How can a small helical protein grip a surface that mixes charge with oily side chains? At this site on UPF0178 protein DCS12_07635, from Bacillota, leucines and tyrosines lie close to aspartates, arginines and lysines, and covering a polar group means replacing the water around it. Regard every binding effect below as a prediction, drawn from modeled structures and never measured.

Target sequence: MRIIIDGDACPQKVREICEKAANDFGVGLIIVSDIDHYIVSDFEVIVVEQGRDSVDYKIVQIFQQGDILITQDYGLASLLLGKASAIIHTAGFFINKNNIDSLLQSRYISDKIRKQGGKSKGPSKRRKEQDENFKKCLYKVLREYMSNKKGR

The starting design is a 65-residue minibinder, with two helices joined by a loop: NMSEEEKEKEINKLIKEAFALRGILQDFIDKAEEEGISEEEIEEAEKYFPEFKKTLRKIFELQSQ

The two are predicted to dock like this:
């Protein structure tokens, strides 16, 4: 089991939580980013050429059955639903077969496509809650993994 | 009754299709946010979404076998 981070637009706090969790649980961690998003880490960083889908293609290429995906991209998440043990949105919720259709629809259909007032603001307070929620999601997955593989 | 090689090859083909469809949908969204789009353009964009979901479902099904 490895943690695979979609480095495009991944908050630094989320990456730091993942790095600490990887150390705490002794699991692998790989960060994939493009050359315009320089990331320094003690874990493996795969840097790809700039391109709309370059990071996503690389993630799909390296992703193994049972890996954890960290992303905010519902399209990438959809591509890996059948392989991932968990997919965690950087805002701190799981992406799974039960919610992916509505997430895609809200992203790609209806009022979003018609020009509306955006509603895309996240106040600072919501961002801190997102970091805590993300940590809870990630540690839940890792505790369950350790309980099922090593503690029993 | 596909072999693992045939399954992987089909999944890779469907992933390329999914990326193409996502690119089309994202171009409509980017245009809508920058300048707006017409009702005709909205209708066009809405035709691609069912195909995108269908492609994603096929990928999931093959990965789950």
């Amino acid at each position: 089991m490895r943690i695979i981070i979609d480095g495009d637009a991944c908050p630094q706090k989320v990456r730091e939580i993942c790095e600490k969790a990887a150390n705490d649980f002794g699991v692998g961690l790989i960060i994939v980013s493009d050359i315009d998003h320089y990331i320094v880490s003690d874990f493996e960083v795969i840097v790809v050429e700039q391109g709309r889908d370059s990071v996503d293609y690389k993630i799909v290429q390296i992703f193994q059955q049972g890996d954890i995906l960290i992303t905010q991209d519902y399209g990438l998440a959809s591509l890996l639903l059948g392989k991932a043990s968990a997919i965690i949105h950087t805002a701190g919720f799981f992406i799974n077969k039960n919610n992916i259709d509505s997430l895609l629809q809200s992203r790609y259909i209806s009022d979003k496509i018609r020009k509306q007032g955006g509603k895309s603001k996240g106040p600072s307070k919501r961002r801190k809650e997102q970091d805590e929620n993300f940590k809870k999601c990630l540690y839940k997955v890792l505790r369950e993994y350790m309980s099922n593989k090593k503690g029993r | 009754n596909m072999s693992e090689e045939e399954k992987e090859k089909e999944i890779n083909k469907l992933i390329k299709e999914a990326f193409a469809l996502r690119g089309i949908l994202q171009d409509f969204i980017d245009k809508a946010e920058e300048e707006g789009i017409s009702e005709e353009e909205i209708e066009e964009a809405e035709k691609y979404f069912p195909e995108f979901k269908k492609t994603l479902r096929k990928i999931f099904e093959l990965q789950s076998q």

Each step mutates the template, meaning the best design so far, and is compared with it. Mutations are always in the binder, and the residues they contact belong to the target.

## Step 1: The end of helix 2

Binder S64 only grazes target G82. Is complex formation predicted to be favored or disfavored by S64T?

Favored. T64 packs against G82. Glycine leaves its backbone exposed, and threonine's extra methyl group probably helps cover it. S64T joins the template.

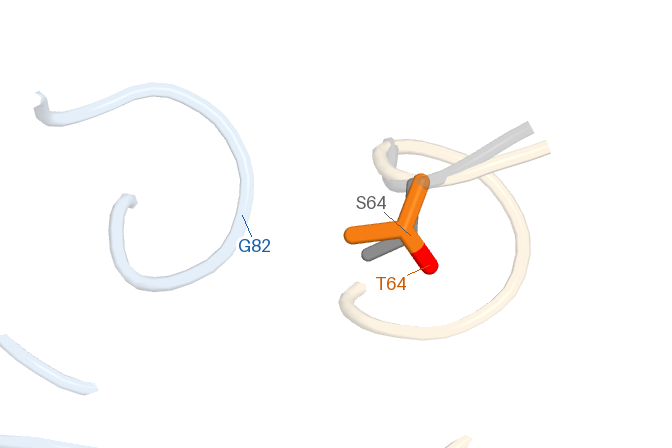
S64T beside target G82, with the old side chain gray, the new one orange and target residues blue. Here and below, any dashes link polar atoms that lie close in one sampled model; the text follows the consensus of the predictions, so the two can differ.

## Step 2: Positions 33 and 63

Binder E33, in helix 1, brushes target G118, K119 and S120. Binder Q63, in helix 2, hydrogen-bonds to the backbone of target L79 and G82 and rests on G82 and K83. What is the expected binding outcome of E33M+Q63R?

Probably much diminished binding. M33 packs on target Q116. R63 keeps the L79 bond, loses the G82 bond and brings positive charge near K83. Binder I29 and F52 also leave target Y108. Repulsion may contribute, though neither mutation is isolated. The template stays.

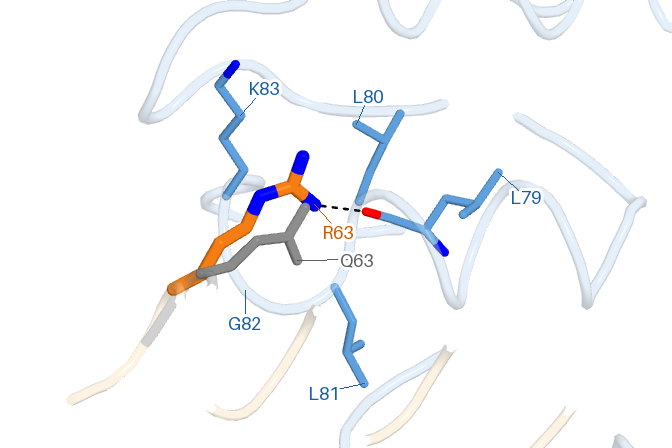
Q63R with target L79, L80, L81, G82 and K83.

## Step 3: Tryptophan at 63

Binder Q63 bonds to the target backbone at L79 and G82. Is the Q63W version predicted to bind better than the template?

No, it is predicted to be a poorer binder. W63 packs on target L80, G82 and K83 but makes neither hydrogen bond. Added surface apparently cannot replace a well-placed amide, so Q63 stays.

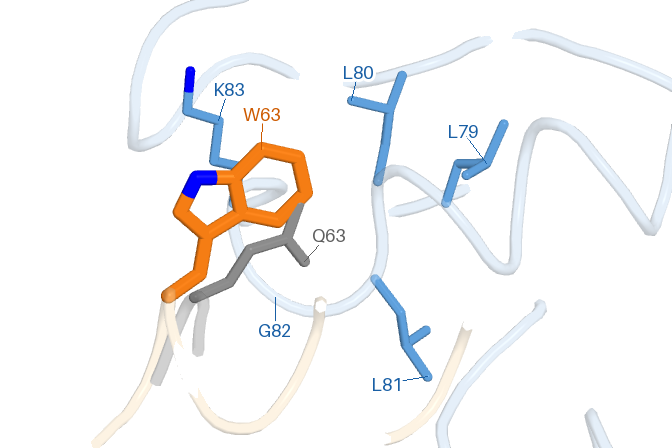
Q63W with target L79, L80, L81, G82 and K83.

## Step 4: Positions 32 and 52

Binder A32, in helix 1, shares a backbone hydrogen bond with target G118, while binder F52, in helix 2, lies against target Y108. Does the model favor or disfavor complex formation with A32M+F52L?

Neither; predicted formation is essentially unaffected. M32 loses the bond and just reaches target K112, while L52 still packs on Y108. That contact seems not to require an aromatic ring. Neither mutation is kept.

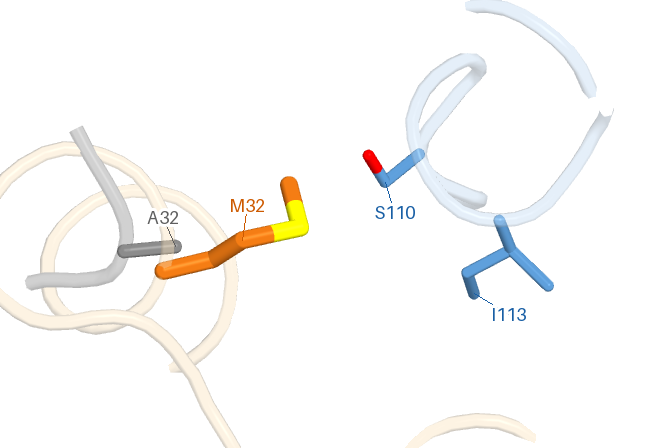
A32M with target S110 and I113.

## Step 5: The connecting loop

Binder G36 sits in the loop, lightly touching target G117. What should we expect from G36L?

Probably diminished binding. L36 finds no lasting partner on the target. The contacts explain little, but glycine can adopt backbone angles that strain leucine, and this loop may need them. G36 stays.

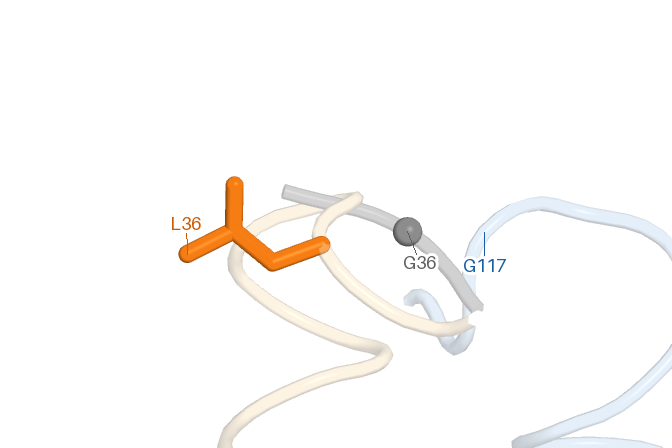
G36L beside target G117.

## Step 6: Positions 15, 33 and 52

Binder I15, in helix 1, packs on target L79; E33 skims target G118, K119 and S120; and F52 rests on target Y108. Should I15T+E33D+F52G make a better binder?

No, a far poorer one is predicted, and the model cannot place it reliably. The combination shrinks two hydrophobic side chains and puts flexible glycine into a helix. Packing or folding could suffer, but the blame cannot be divided. The template stays.

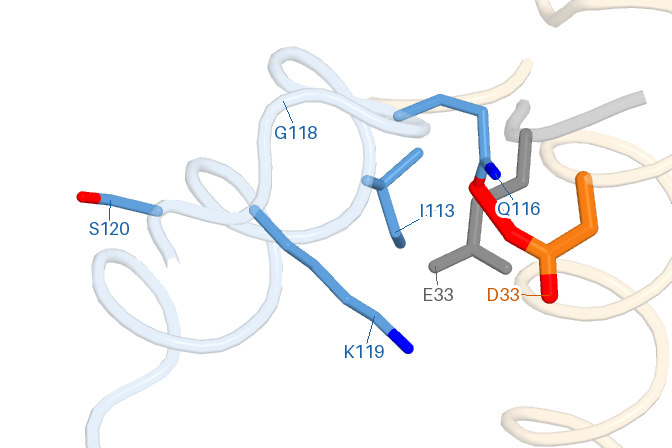
E33D with target I113, Q116, G118, K119 and S120.

## Step 7: Positions 16, 22 and 59

In helix 1, binder K16 grazes target Y57, and R22 forms salt bridges with target D53, D56 and D73. In helix 2, binder I59 brushes target L79. Is the modeled complex favored or disfavored by K16W+R22K+I59Y?

Strongly disfavored, with no dependable binding arrangement. Lysine keeps the charge but lacks arginine's broad hydrogen-bonding head, and the new rings could crowd the interface. Any of these might be responsible, and none is kept.

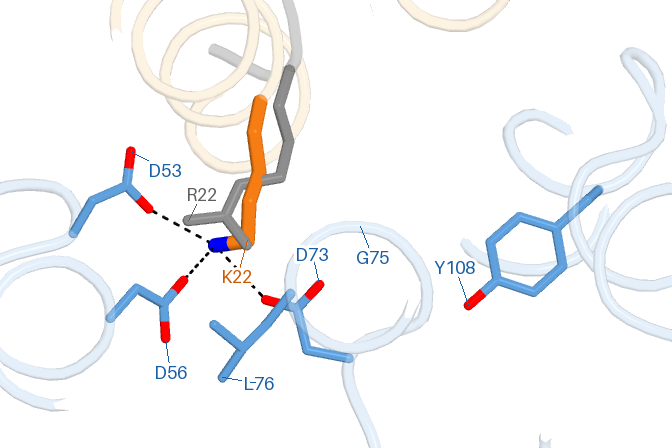
R22K with target D53, D56, D73, G75, L76 and Y108.

## Step 8: Two phenylalanines

Binder F19, in helix 1, packs on target D53, D56, Y57 and L79. Binder F49, in helix 2, covers target L104, Q105, Y108 and I109. What is the expected effect of F19Y+F49L?

Probably diminished binding. Y19 keeps the same neighbors, but L49 no longer reaches L104. Binder G23 loses its backbone bond to target R52, although binder K53 gains a hydrogen bond to Q105. The cost could lie in accommodating a hydroxyl, losing a ring, or both. Both phenylalanines stay.

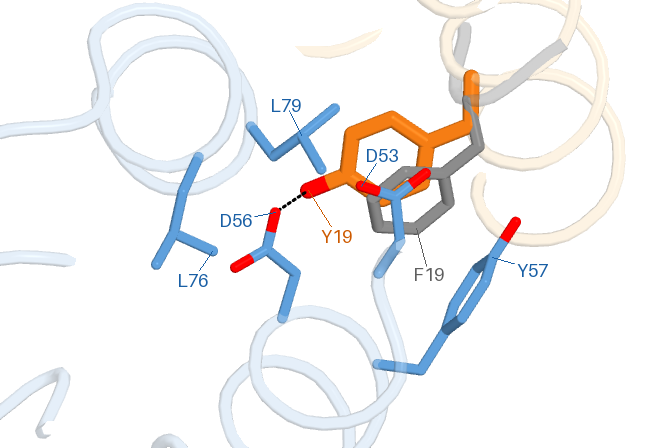
F19Y with target D53, D56, Y57, L76 and L79.

## Step 9: Positions 26 and 53

Binder Q26, in helix 1, hydrogen-bonds to target R107, while binder K53, in helix 2, has no stable contact. Is the Q26E+K53M version predicted to outdo the template?

Yes, it is predicted to be the better binder. E26 forms a salt bridge with R107, and both hydrogen-bonds to and packs against target Y108. M53 settles on target D101 and L104, while binder L56 loses L104. Charge pairing and new nonpolar packing are both plausible benefits. Both mutations join the template.

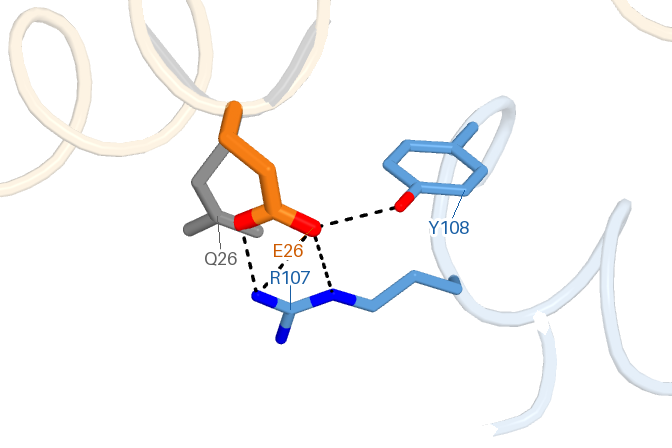
Q26E with target R107 and Y108.

## Step 10: Positions 26, 56 and 57

Binder E26 engages target R107 and Y108. In helix 2, binder L56 packs on target S78 and L79, and R57 grazes target D101. Is complex formation predicted to be favored or disfavored by E26Q+L56I+R57K?

Neither. Q26 retains only a hydrogen bond to R107, I56 packs on S78, and K57 holds no steady contact. Binder F52 gains target L104. The E26 salt bridge may therefore be dispensable, unless other changes compensate. The template stays.

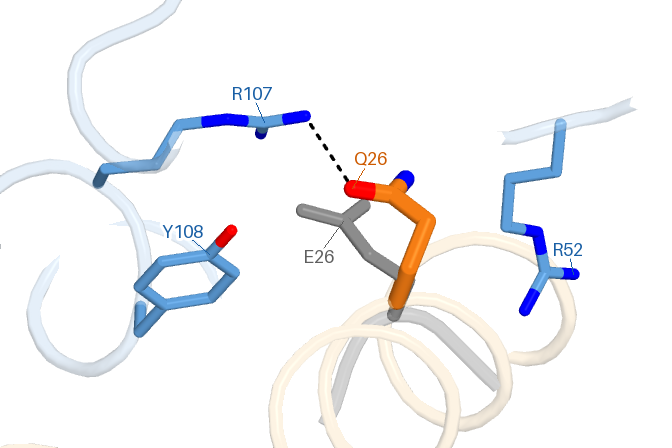
E26Q with target R52, R107 and Y108.

## Step 11: Positions 22, 33 and 56

Binder R22 pairs with the target's aspartates, E33 brushes target G118, and L56 rests on target S78 and L79. What binding outcome is expected from R22H+E33Q+L56S?

Probably unchanged binding. H22 trades the salt bridges for a hydrogen bond to target D53, Q33 packs on Q116, and S56 hardly reaches its neighbors. New packing of binder A18 on target L79 and binder F19 on target V60 may offset the losses. Even R22 appears replaceable in this combination, but none of the mutations is kept.

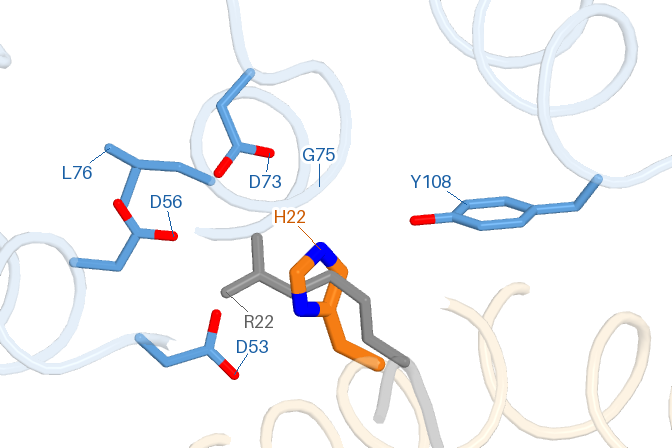
R22H with target D53, D56, D73, G75, L76 and Y108.

## Step 12: Aspartate at 18

Binder A18, in helix 1, lightly touches target L79. Should the A18D version bind better than the template?

No, it is predicted to bind less well. D18 packs on L79, and contacts appear elsewhere, including binder I42 on target I113. However, a carboxylate pressed against leucine gives up water without gaining a polar partner, which probably outweighs them. A18 stays.

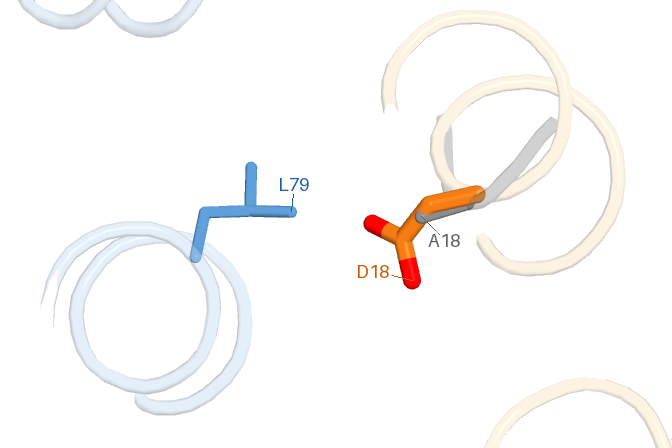
A18D beside target L79.

## Step 13: Positions 33 and 60

Binder E33 skims target G118, and binder F60, in helix 2, packs on target L81 and G82. Does the model favor or disfavor complex formation with E33Q+F60Y?

Neither; predicted formation is about the same. Q33 has no lasting contact, while Y60 keeps the packing and adds target K97. There seems to be room for a hydroxyl but little reward. The template stays.

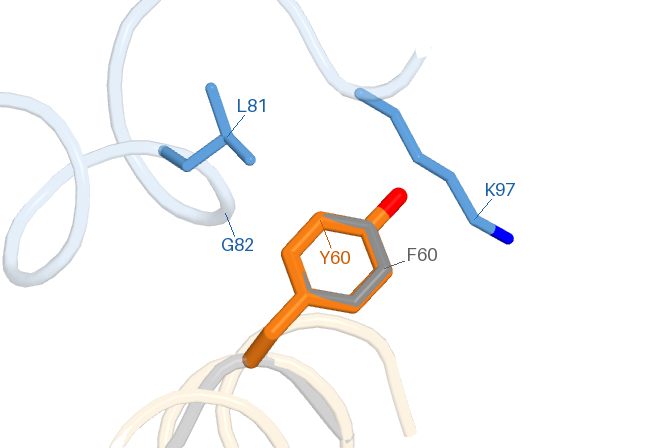
F60Y with target L81, G82 and K97.

## Step 14: Arginine at 30

Binder D30, in helix 1, just reaches target R52. What should we expect from D30R?

Probably unchanged binding. R30 places like charge near R52, while binder E39 gains a salt bridge with target R114. That gain may balance the repulsion, or water may screen the charges. D30 stays.

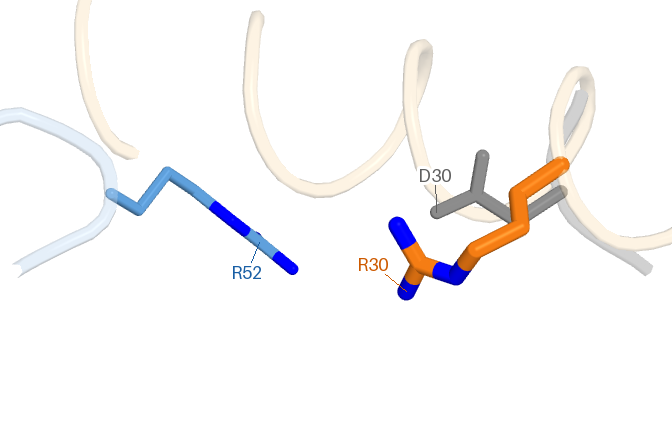
D30R beside target R52.

## Step 15: Asparagine at 57

Binder R57 makes only glancing contact with target D101. Is the R57N version predicted to be a better binder?

No, the two are predicted to be on par. N57 hydrogen-bonds to target K97, but an exposed bond probably gains little over bonding to water. R57 stays.

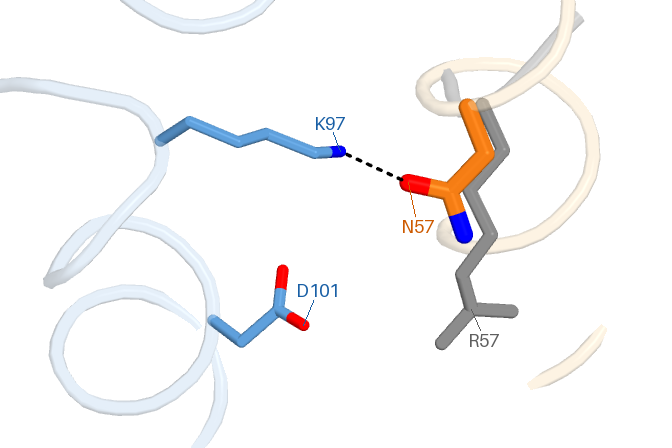
R57N with target K97 and D101.

## Step 16: Positions 22, 26 and 60

Binder R22 bridges target D53, D56 and D73; E26 engages target R107 and Y108; and F60 lies on target L81 and G82. Is the modeled complex favored or disfavored by R22V+E26P+F60Y?

Strongly disfavored, and the binder's position becomes uncertain. F60Y was tolerated in step 13, so suspicion falls on the other two: valine offers the aspartates no polar partner, and proline tends to break helices. The template stays.

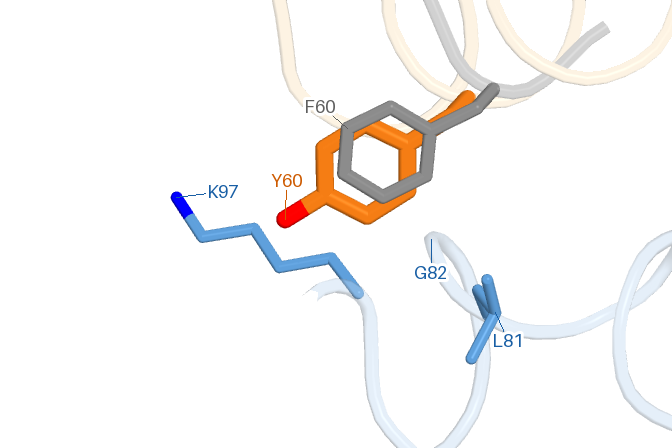
F60Y with target L81, G82 and K97.

## Step 17: Threonine at 27

Binder D27, in helix 1, forms a salt bridge with target R52. What is the expected binding outcome of D27T?

Probably unchanged binding. T27 only brushes R52, so the bridge seems to contribute little, perhaps because this target loop residue is well hydrated. D27 stays.

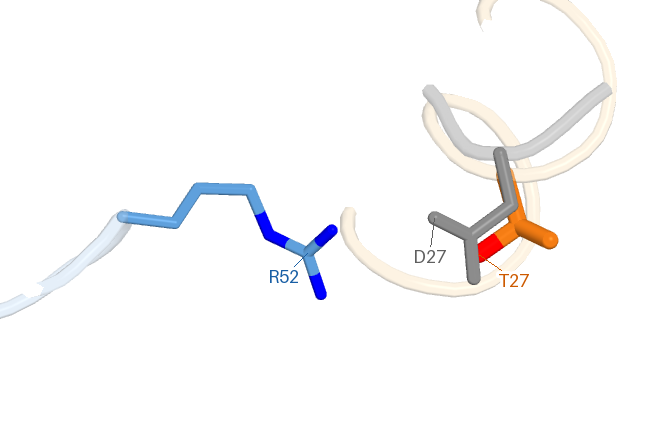
D27T beside target R52.

## Step 18: Positions 29, 46 and 56

Binder I29, in helix 1, packs on target R107 and Y108. In helix 2, binder E46 has no stable contact, and L56 rests on target S78 and L79. Is the I29V+E46Q+L56A version predicted to outdo the template?

Yes, it is predicted to be the better binder. V29 keeps Y108, Q46 packs on target I109, and A56 barely reaches its neighbors. Binder A18 gains target L79, and binder F52 shifts from Y108 to L104. Smaller side chains may let the helices settle differently, and neutral glutamine may suit I109 better than a charge, but no mutation is isolated. All three join the template.

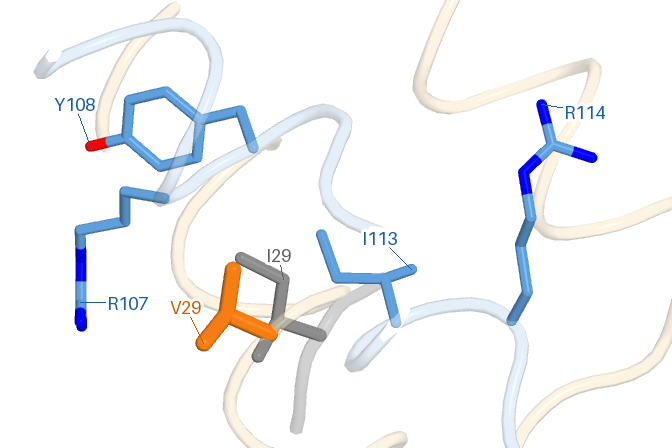
I29V with target R107, Y108, I113 and R114.

## What this target wants

The best design carries Q26E+I29V+E46Q+K53M+L56A+S64T and is predicted to bind far better than the start.

Final sequence: NMSEEEKEKEINKLIKEAFALRGILEDFVDKAEEEGISEEEIEEAQKYFPEFMKTARKIFELQTQ

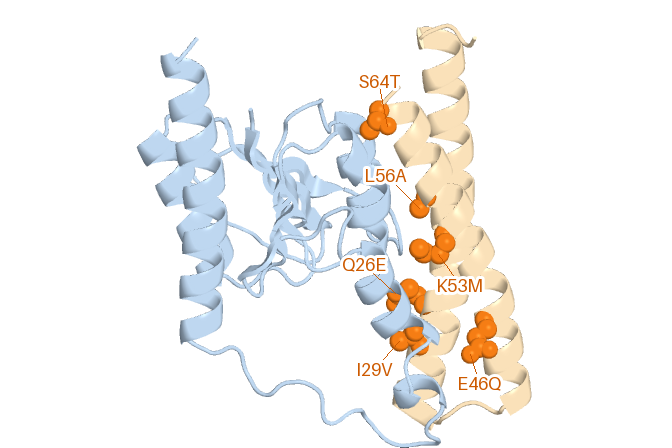
The final complex, with the target pale blue, the binder pale orange and side chains that differ from the start shown as orange spheres.

The predictions favor nonpolar cover for two target patches. Around target Y57, V60 and L79, the binder supplies I15, a small A18 and the ring of F19. Across target L104, Y108 and I109, it supplies L25, V29, F49, F52 and M53, with neutral Q46 alongside. Keep phenylalanine at binder positions 19 and 49, although their replacements were only tested together.

Near target G82, the predictions favor an aromatic ring at binder 60, glutamine at 63 to bond with the backbone, and threonine at 64. Binder R22 suits the target's aspartate cluster and E26 suits target R107 and Y108, though histidine and glutamine, respectively, are tolerated in combinations. Binder positions 27, 30 and 57 look permissive, and 56 needs no bulk.

The modeled outcomes argue against aspartate at binder 18, tryptophan at 63 and leucine in place of the loop's G36. With less certainty, they also warn against positive charge beside target K83 and against proline or glycine at helical contact positions.